Scientist: The target is ribonuclease VapC from Actinomycetota: MTVVVDTNVVLAALDPHDEEHARALAWYDLVDEDLVTTPLAVAEMDYLVARRSGRPGTQLLMTDLEAGALQVRWWATAMIETLAIARRWPELGLTDASLLALAPVVRTDRIATFDRRHFDAPRTADGDHFTLLP

The starting minibinder is: DDDDEEAEEAIRALKEVLKNIDKSDPFYKALLRLLRMYPKFKKGGDKSSEYYAILIAFAIRRAIRRYRRAQRQ

Here is the predicted structure of the unmutated complex.
Amino acid sequence: MTVVVDTNVVLAALDPHDEEHARALAWYDLVDEDLVTTPLAVAEMDYLVARRSGRPGTQLLMTDLEAGALQVRWWATAMIETLAIARRWPELGLTDASLLALAPVVRTDRIATFDRRHFDAPRTADGDHFTLLP
Amino acid sequence: DDDDEEAEEAIRALKEVLKNIDKSDPFYKALLRLLRMYPKFKKGGDKSSEYYAILIAFAIRRAIRRYRRAQRQ
Repeated sequence: MTVVVDTNVVLAALDPHDEEHARALAWYDLVDEDLVTTPLAVAEMDYLVARRSGRPGTQLLMTDLEAGALQVRWWATAMIETLAIARRWPELGLTDASLLALAPVVRTDRIATFDRRHFDAPRTADGDHFTLLP
Repeated sequence: DDDDEEAEEAIRALKEVLKNIDKSDPFYKALLRLLRMYPKFKKGGDKSSEYYAILIAFAIRRAIRRYRRAQRQ
């Protein structure tokens, strides 16, 4: 099974001062599914982790990516599909829109995010709500 | 404490994986990097370095889980 992973979950898991740190780390430690994200989310993770935790934090992020604990996908029409979602849901940023574009590509309705408000209105291809984790 | 015990357990599990992994496997380098990172931060002598060592131990657990999942596929 596959989970699409938002920036804020990874950031929380890697930053001991994040108010969601314990919850994110516990979920991230227990999850036994393929974790996928987009290059836009990874760029955001890198920037924010570097600012909050410095080099030790970005070393952890790079190791998760290197070991495949967090996989990155960008397909040929990814940007066009991301823009279509961002135009339909103008309150989403491009990063969140890219995660929504990724979900049907990897055939999942499961998104790991603490930003529930942004993911409540969009729907899966079947018309259902996304399952928001943790 | 419980976090230190879990970290040492993760290190032991990583060493067992490294004994059996083909050194040409792309995961070998990632796993070896994690093993080398842990003692540098554990011996750092301050609370920040020690907590980072615990986070490395969790990263070790994630890497082992991913590697084992890849072997089953």

Colleague: All structures and effects here are computed, not measured, and come from a model that predicts and scores the interface.

Scientist: What does I56V in the binder's helix 3 do?

Colleague: The mutant is predicted to bind better and becomes the best design so far. Isoleucine and valine both only graze target L60. Elsewhere, binder M37 gains packing against target T63, while binder R65 stops resting on target D32. The contacts at position 56 itself don't explain the gain.

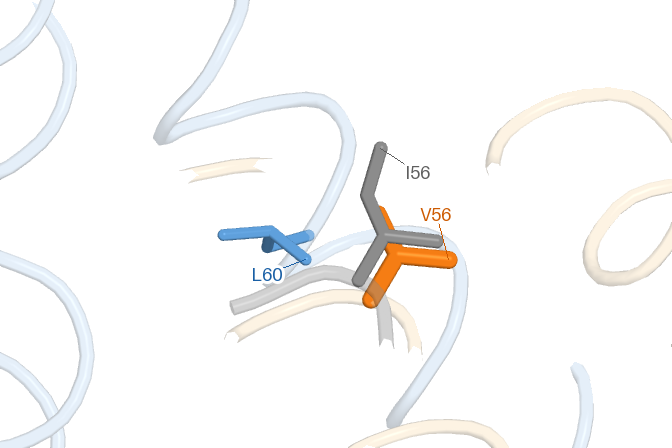
I56V beside target L60, with the old side chain gray, the new one orange and target residues blue. Dashes in these pictures mark polar contacts in a single prediction; some don't hold up in repeat predictions, and the text doesn't count them.

Scientist: With V56 in place, what about R65T on the same helix?

Colleague: It is expected to hurt, so arginine stays. Binder R65 hydrogen-bonds to the backbone of target D29 and V31, whereas threonine makes no lasting contact. Its short side chain probably cannot span the gap.

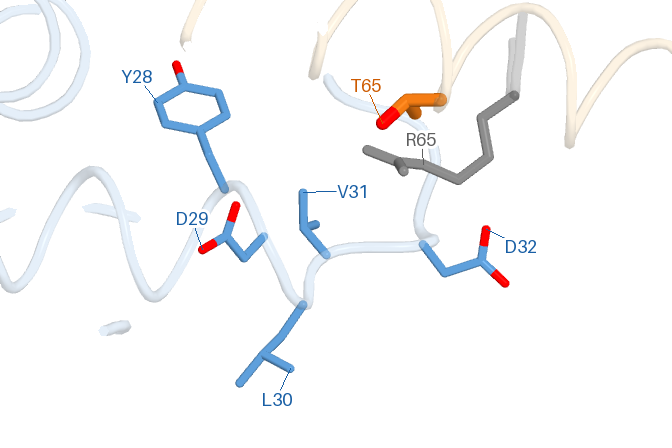
R65T with target residues Y28 through D32.

Scientist: How does F27D fare in helix 2?

Colleague: It is computed to be strongly unfavorable and is dropped. Binder F27 rests against target A67, but the aspartate mutant has no reliably predicted position on the target. A negative charge may suit that small nonpolar spot poorly, though there are no new contacts to check that against.

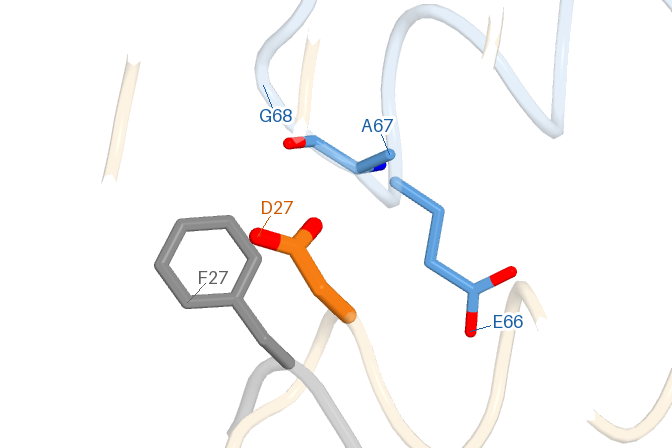
F27D laid onto the earlier design's pose, near target E66, A67 and G68.

Scientist: And F27Y at that position?

Colleague: This mutant underperforms badly in silico, so F27 stays. Tyrosine keeps the contact with target A67, adds one with T63 and hydrogen-bonds to D64, but the binder shifts. Binder P26, A30 and M37 find new contacts, while A30 leaves target E66 and A67, and binder R33 loses its salt bridge to E66. The new hydrogen bond may come at the price of displacing helix 2.

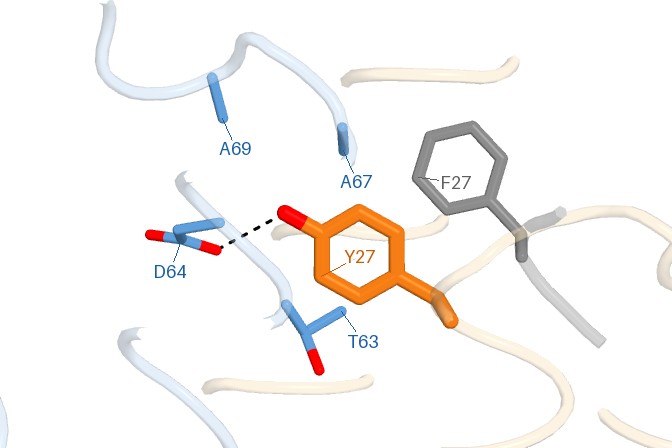
F27Y with target T63, D64, A67 and A69, the old binder laid onto the new pose.

Scientist: What happens with L55E in helix 3?

Colleague: It is predicted to bind far worse and is discarded. Binder L55 packs against target L25 and L60, while glutamate merely brushes target A13, L14, H21 and L60. Hydrogen bonds from binder Y51 to target H21 and from binder R66 to the backbone of target G68 also disappear. This largely hydrophobic patch probably offers little compensation for stripping water from a carboxylate.

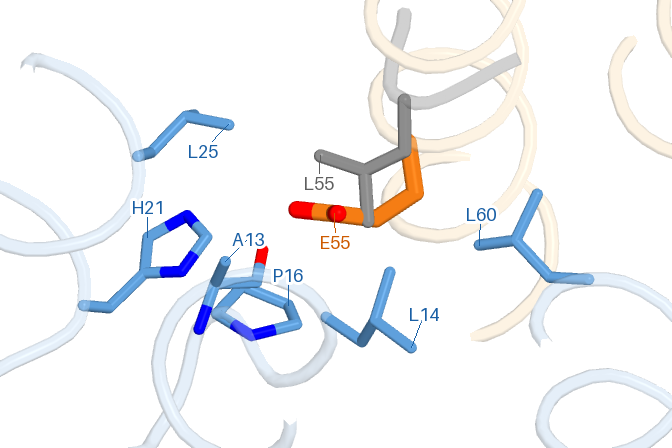
L55E among target A13, L14, P16, H21, L25 and L60.

Scientist: And R66A, further along that helix?

Colleague: The substitution is computed to be favorable and joins I56V in the best design so far. Arginine lies against target G68 and A69 and hydrogen-bonds to the G68 backbone; alanine hardly reaches them. Meanwhile, binder R65 regains its packing on target D32. Perhaps the smaller residue lets its neighbor settle, but the contacts don't fully explain the result.

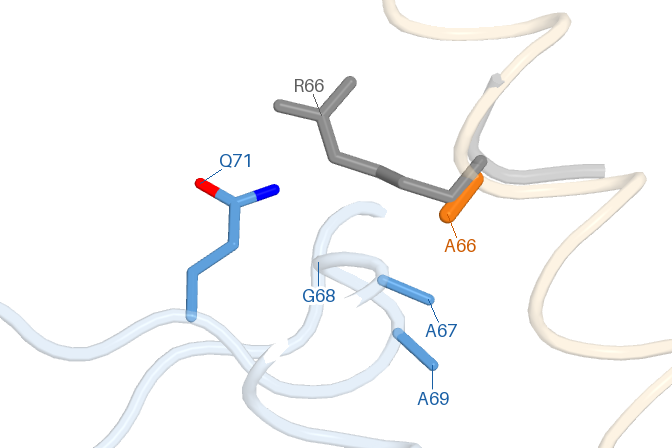
R66A near target A67, G68, A69 and Q71.

Scientist: What does F58K do in the middle of helix 3?

Colleague: It is far inferior by the score, so F58 remains. The ring lies on target L25 and D29; lysine still touches L25 and forms a salt bridge with D29. Despite some new packing elsewhere, binder L55 loses target L60, and binder R65 loses its contacts with target D29 and D32. A charge pair seems a poor replacement for the broad aromatic surface.

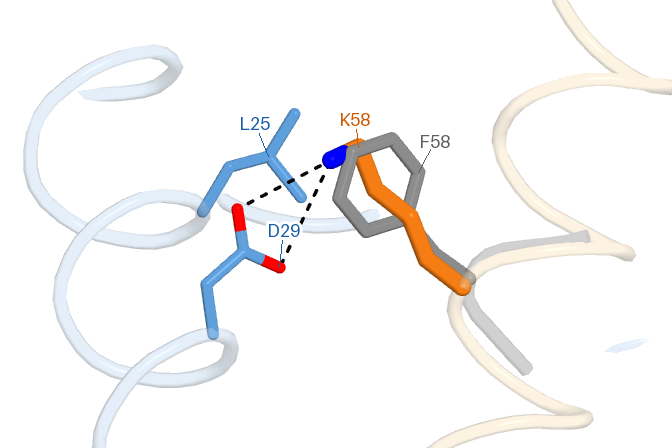
F58K beside target L25 and D29.

Scientist: Suppose L55Y and R62F come together in helix 3?

Colleague: The pair is expected to hurt greatly, and neither is kept. Beforehand, binder L55 contacts target P16, L25 and L60, and binder R62 leans on target Y28 while pairing with D64. The mutant cannot be placed with confidence. Crowding at 55 or losing the charge at 62 could be responsible, but their effects can't be separated.

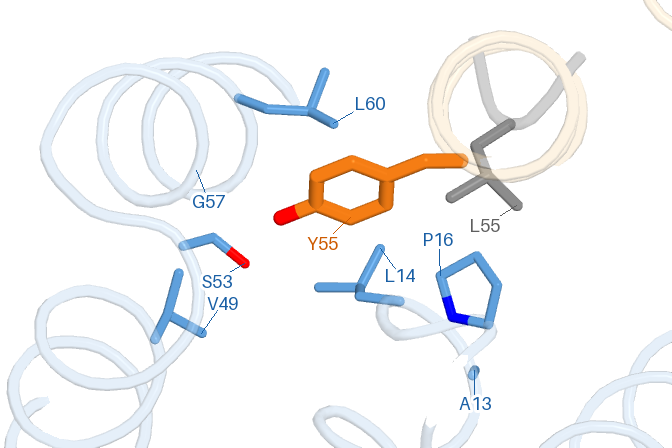
L55Y with target residues including A13, L14, P16 and L60.

Scientist: What about A13L in the binder's helix 1?

Colleague: It is computed to be roughly neutral, and alanine stays. Neither side chain holds a contact with the target, so the added hydrophobic bulk presumably contributes nothing to the interface.

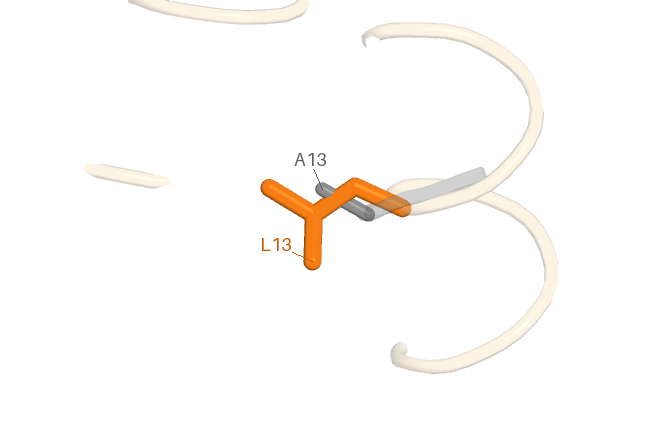
Binder A13L, with no target residue close enough to draw.

Scientist: And Y51E in helix 3?

Colleague: The mutant is predicted to bind about as well, and Y51 is retained. Tyrosine sits against target P16 and H21 and hydrogen-bonds to H21; glutamate keeps only P16. New packing of binder R33 on target T63 and binder L55 on target L14 may compensate, or the H21 contact may simply be worth little.

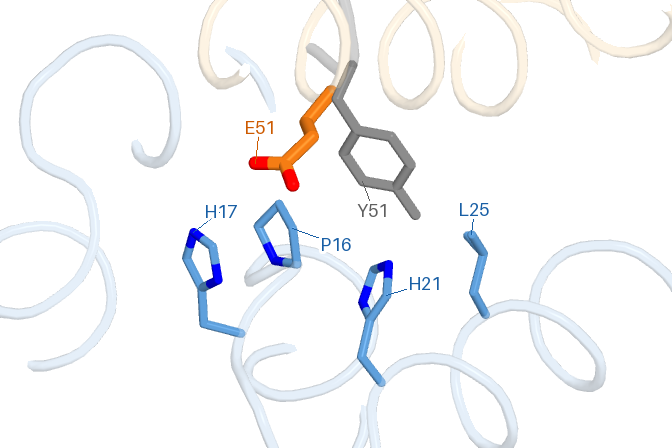
Y51E near target P16, H17, H21 and L25.

Scientist: How do R33Q and F41M fare together in helix 2?

Colleague: They underperform in silico by a wide margin and are both dropped. Binder R33 forms a salt bridge with target E66, which neutral glutamine only skims. Methionine at 41 covers target P56 as phenylalanine does, and binder M37 loses target T63. The missing salt bridge is a plausible cause, but neither substitution is tested alone.

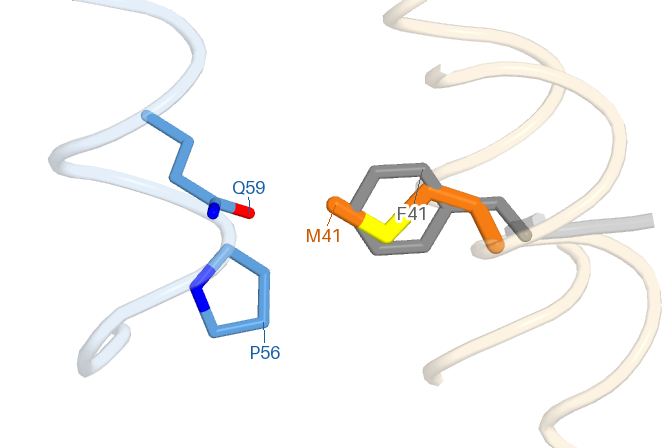
F41M beside target P56 and Q59.

Scientist: What does L55I do?

Colleague: It is computed to be highly unfavorable, so leucine stays. Isoleucine keeps target P16 and L60 but trades L25 for H21, and binder M37 moves from target T63 to L60. The two side chains are equally large and both nonpolar, but isoleucine branches closer to the backbone, which suggests that shape matters here.

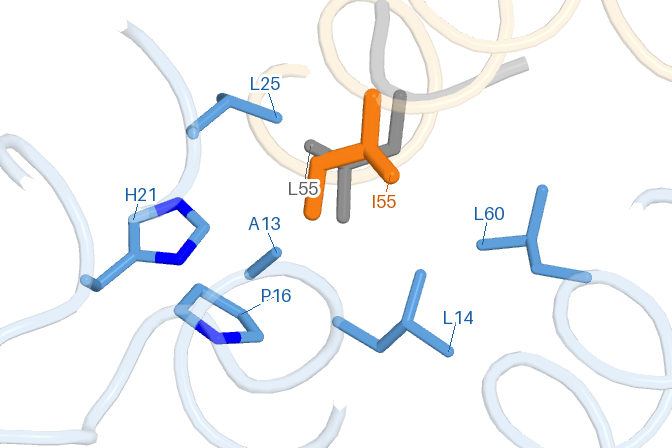
L55I among target A13, L14, P16, H21, L25 and L60.

Scientist: And L55F with R72G, near the end of helix 3?

Colleague: This mutant is predicted to bind much worse and is set aside. Phenylalanine keeps target L60 but exchanges P16 and L25 for A13, L14 and Y28. Glycine removes a faint contact with target D32. Binder Y51 and R65 lose their hydrogen bonds, and binder E6 approaches the like-charged target D29. Neither substitution is isolated, though losing target L25 echoes L55E and L55I.

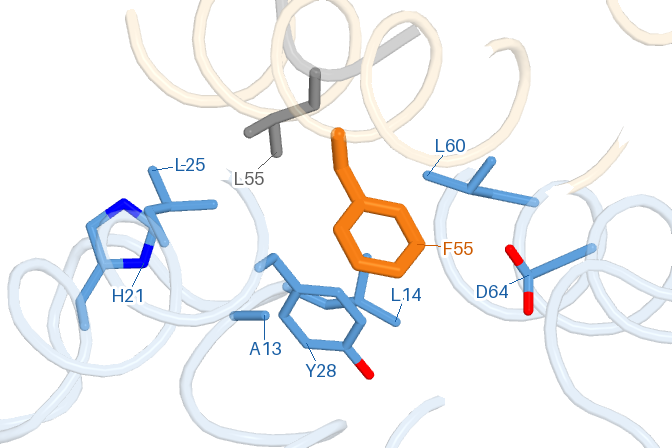
L55F with target residues including A13, L14, L25, Y28 and L60.

Scientist: What about L34I in helix 2?

Colleague: By the score it is far inferior, and L34 is kept. Leucine packs against target T63, while the isoleucine mutant yields no trustworthy arrangement of the complex. Branching near the backbone might disturb the helix or its packing, but that is only an inference.

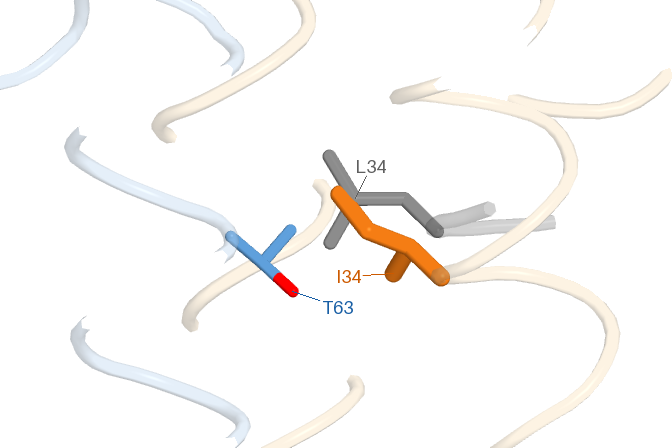
L34I beside target T63.

Scientist: What comes of F27H in helix 2 with R65K in helix 3?

Colleague: The pair outperforms the best design so far in silico, and both are carried forward. Histidine touches target A67 more lightly than phenylalanine does. Lysine reproduces arginine's hydrogen bonds to the backbone of target D29 and V31 and its packing on D32. These contacts don't explain the gain, and neither substitution can take the credit alone.

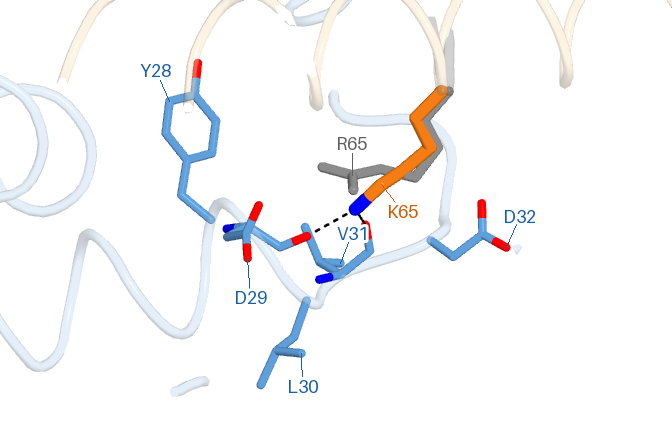
R65K with target residues Y28 through D32.

Scientist: From there, what does R69K do in helix 3?

Colleague: It is expected to make little difference, so R69 stays. Arginine forms salt bridges with target D32 and D34, rests on E33 and hydrogen-bonds to the D32 backbone. Lysine keeps that bond and the D34 bridge, packs against D32 and adds a bond to the E33 backbone. Either long, positive side chain seems to suit this acidic stretch.

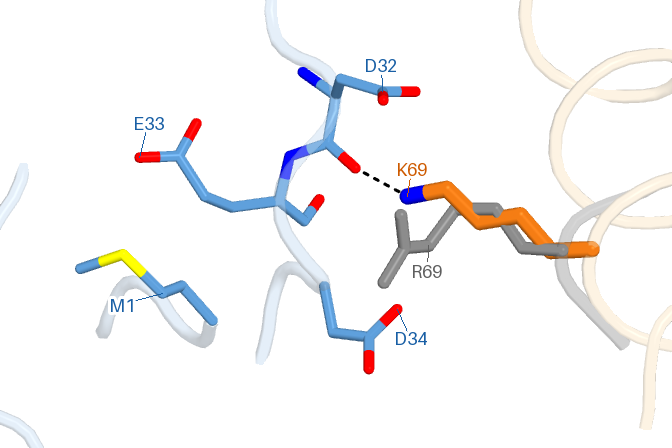
R69K near target M1, D32, E33 and D34.

Scientist: Which design is best overall?

Colleague: The one carrying I56V, R66A, F27H and R65K, which is predicted to bind far better than the start, with a confidently modelled interface: DDDDEEAEEAIRALKEVLKNIDKSDPHYKALLRLLRMYPKFKKGGDKSSEYYAILVAFAIRRAIKAYRRAQRQ

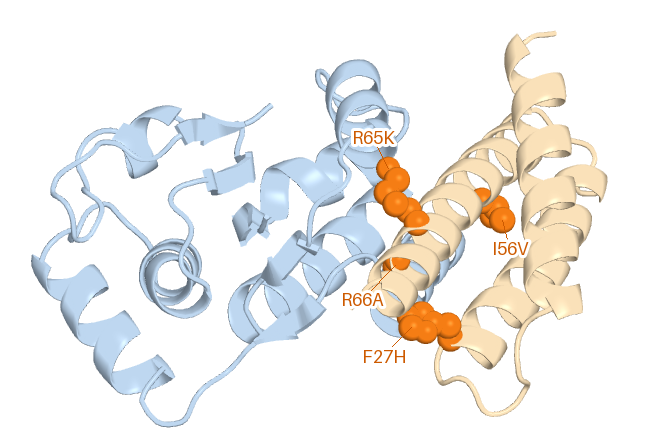
The final complex, with the target pale blue, the binder pale orange and side chains that differ from the start as orange spheres.

Scientist: So what does this target want from a binder?

Colleague: The predictions favor a closely fitted hydrophobic center bordered by positive charges. On helix 3, that means leucine at binder position 55 against target P16, L25 and L60, and phenylalanine at 58 over target L25 and D29. Binder R61 and R62 pair with target D29 and D64, though neither is tested alone. Long, basic side chains at binder 65 and 69 reach the acidic target stretch from D29 to D34. Smaller residues are favored at binder 56 and 66, and 51 tolerates glutamate.

On helix 2, the favored design keeps binder L34 on target T63, binder R33 paired with target E66 and binder F41 on target P56. Histidine is accepted at 27, at least alongside K65.

The predictions argue against glutamate at binder 55, lysine at 58, threonine at 65, aspartate or tyrosine at 27, and even isoleucine at 34 or 55. Aromatic residues at 55 also look unfavorable, though they appear only in double mutants. A new hydrogen bond or salt bridge seems to be worth little here if it disrupts the surrounding contacts.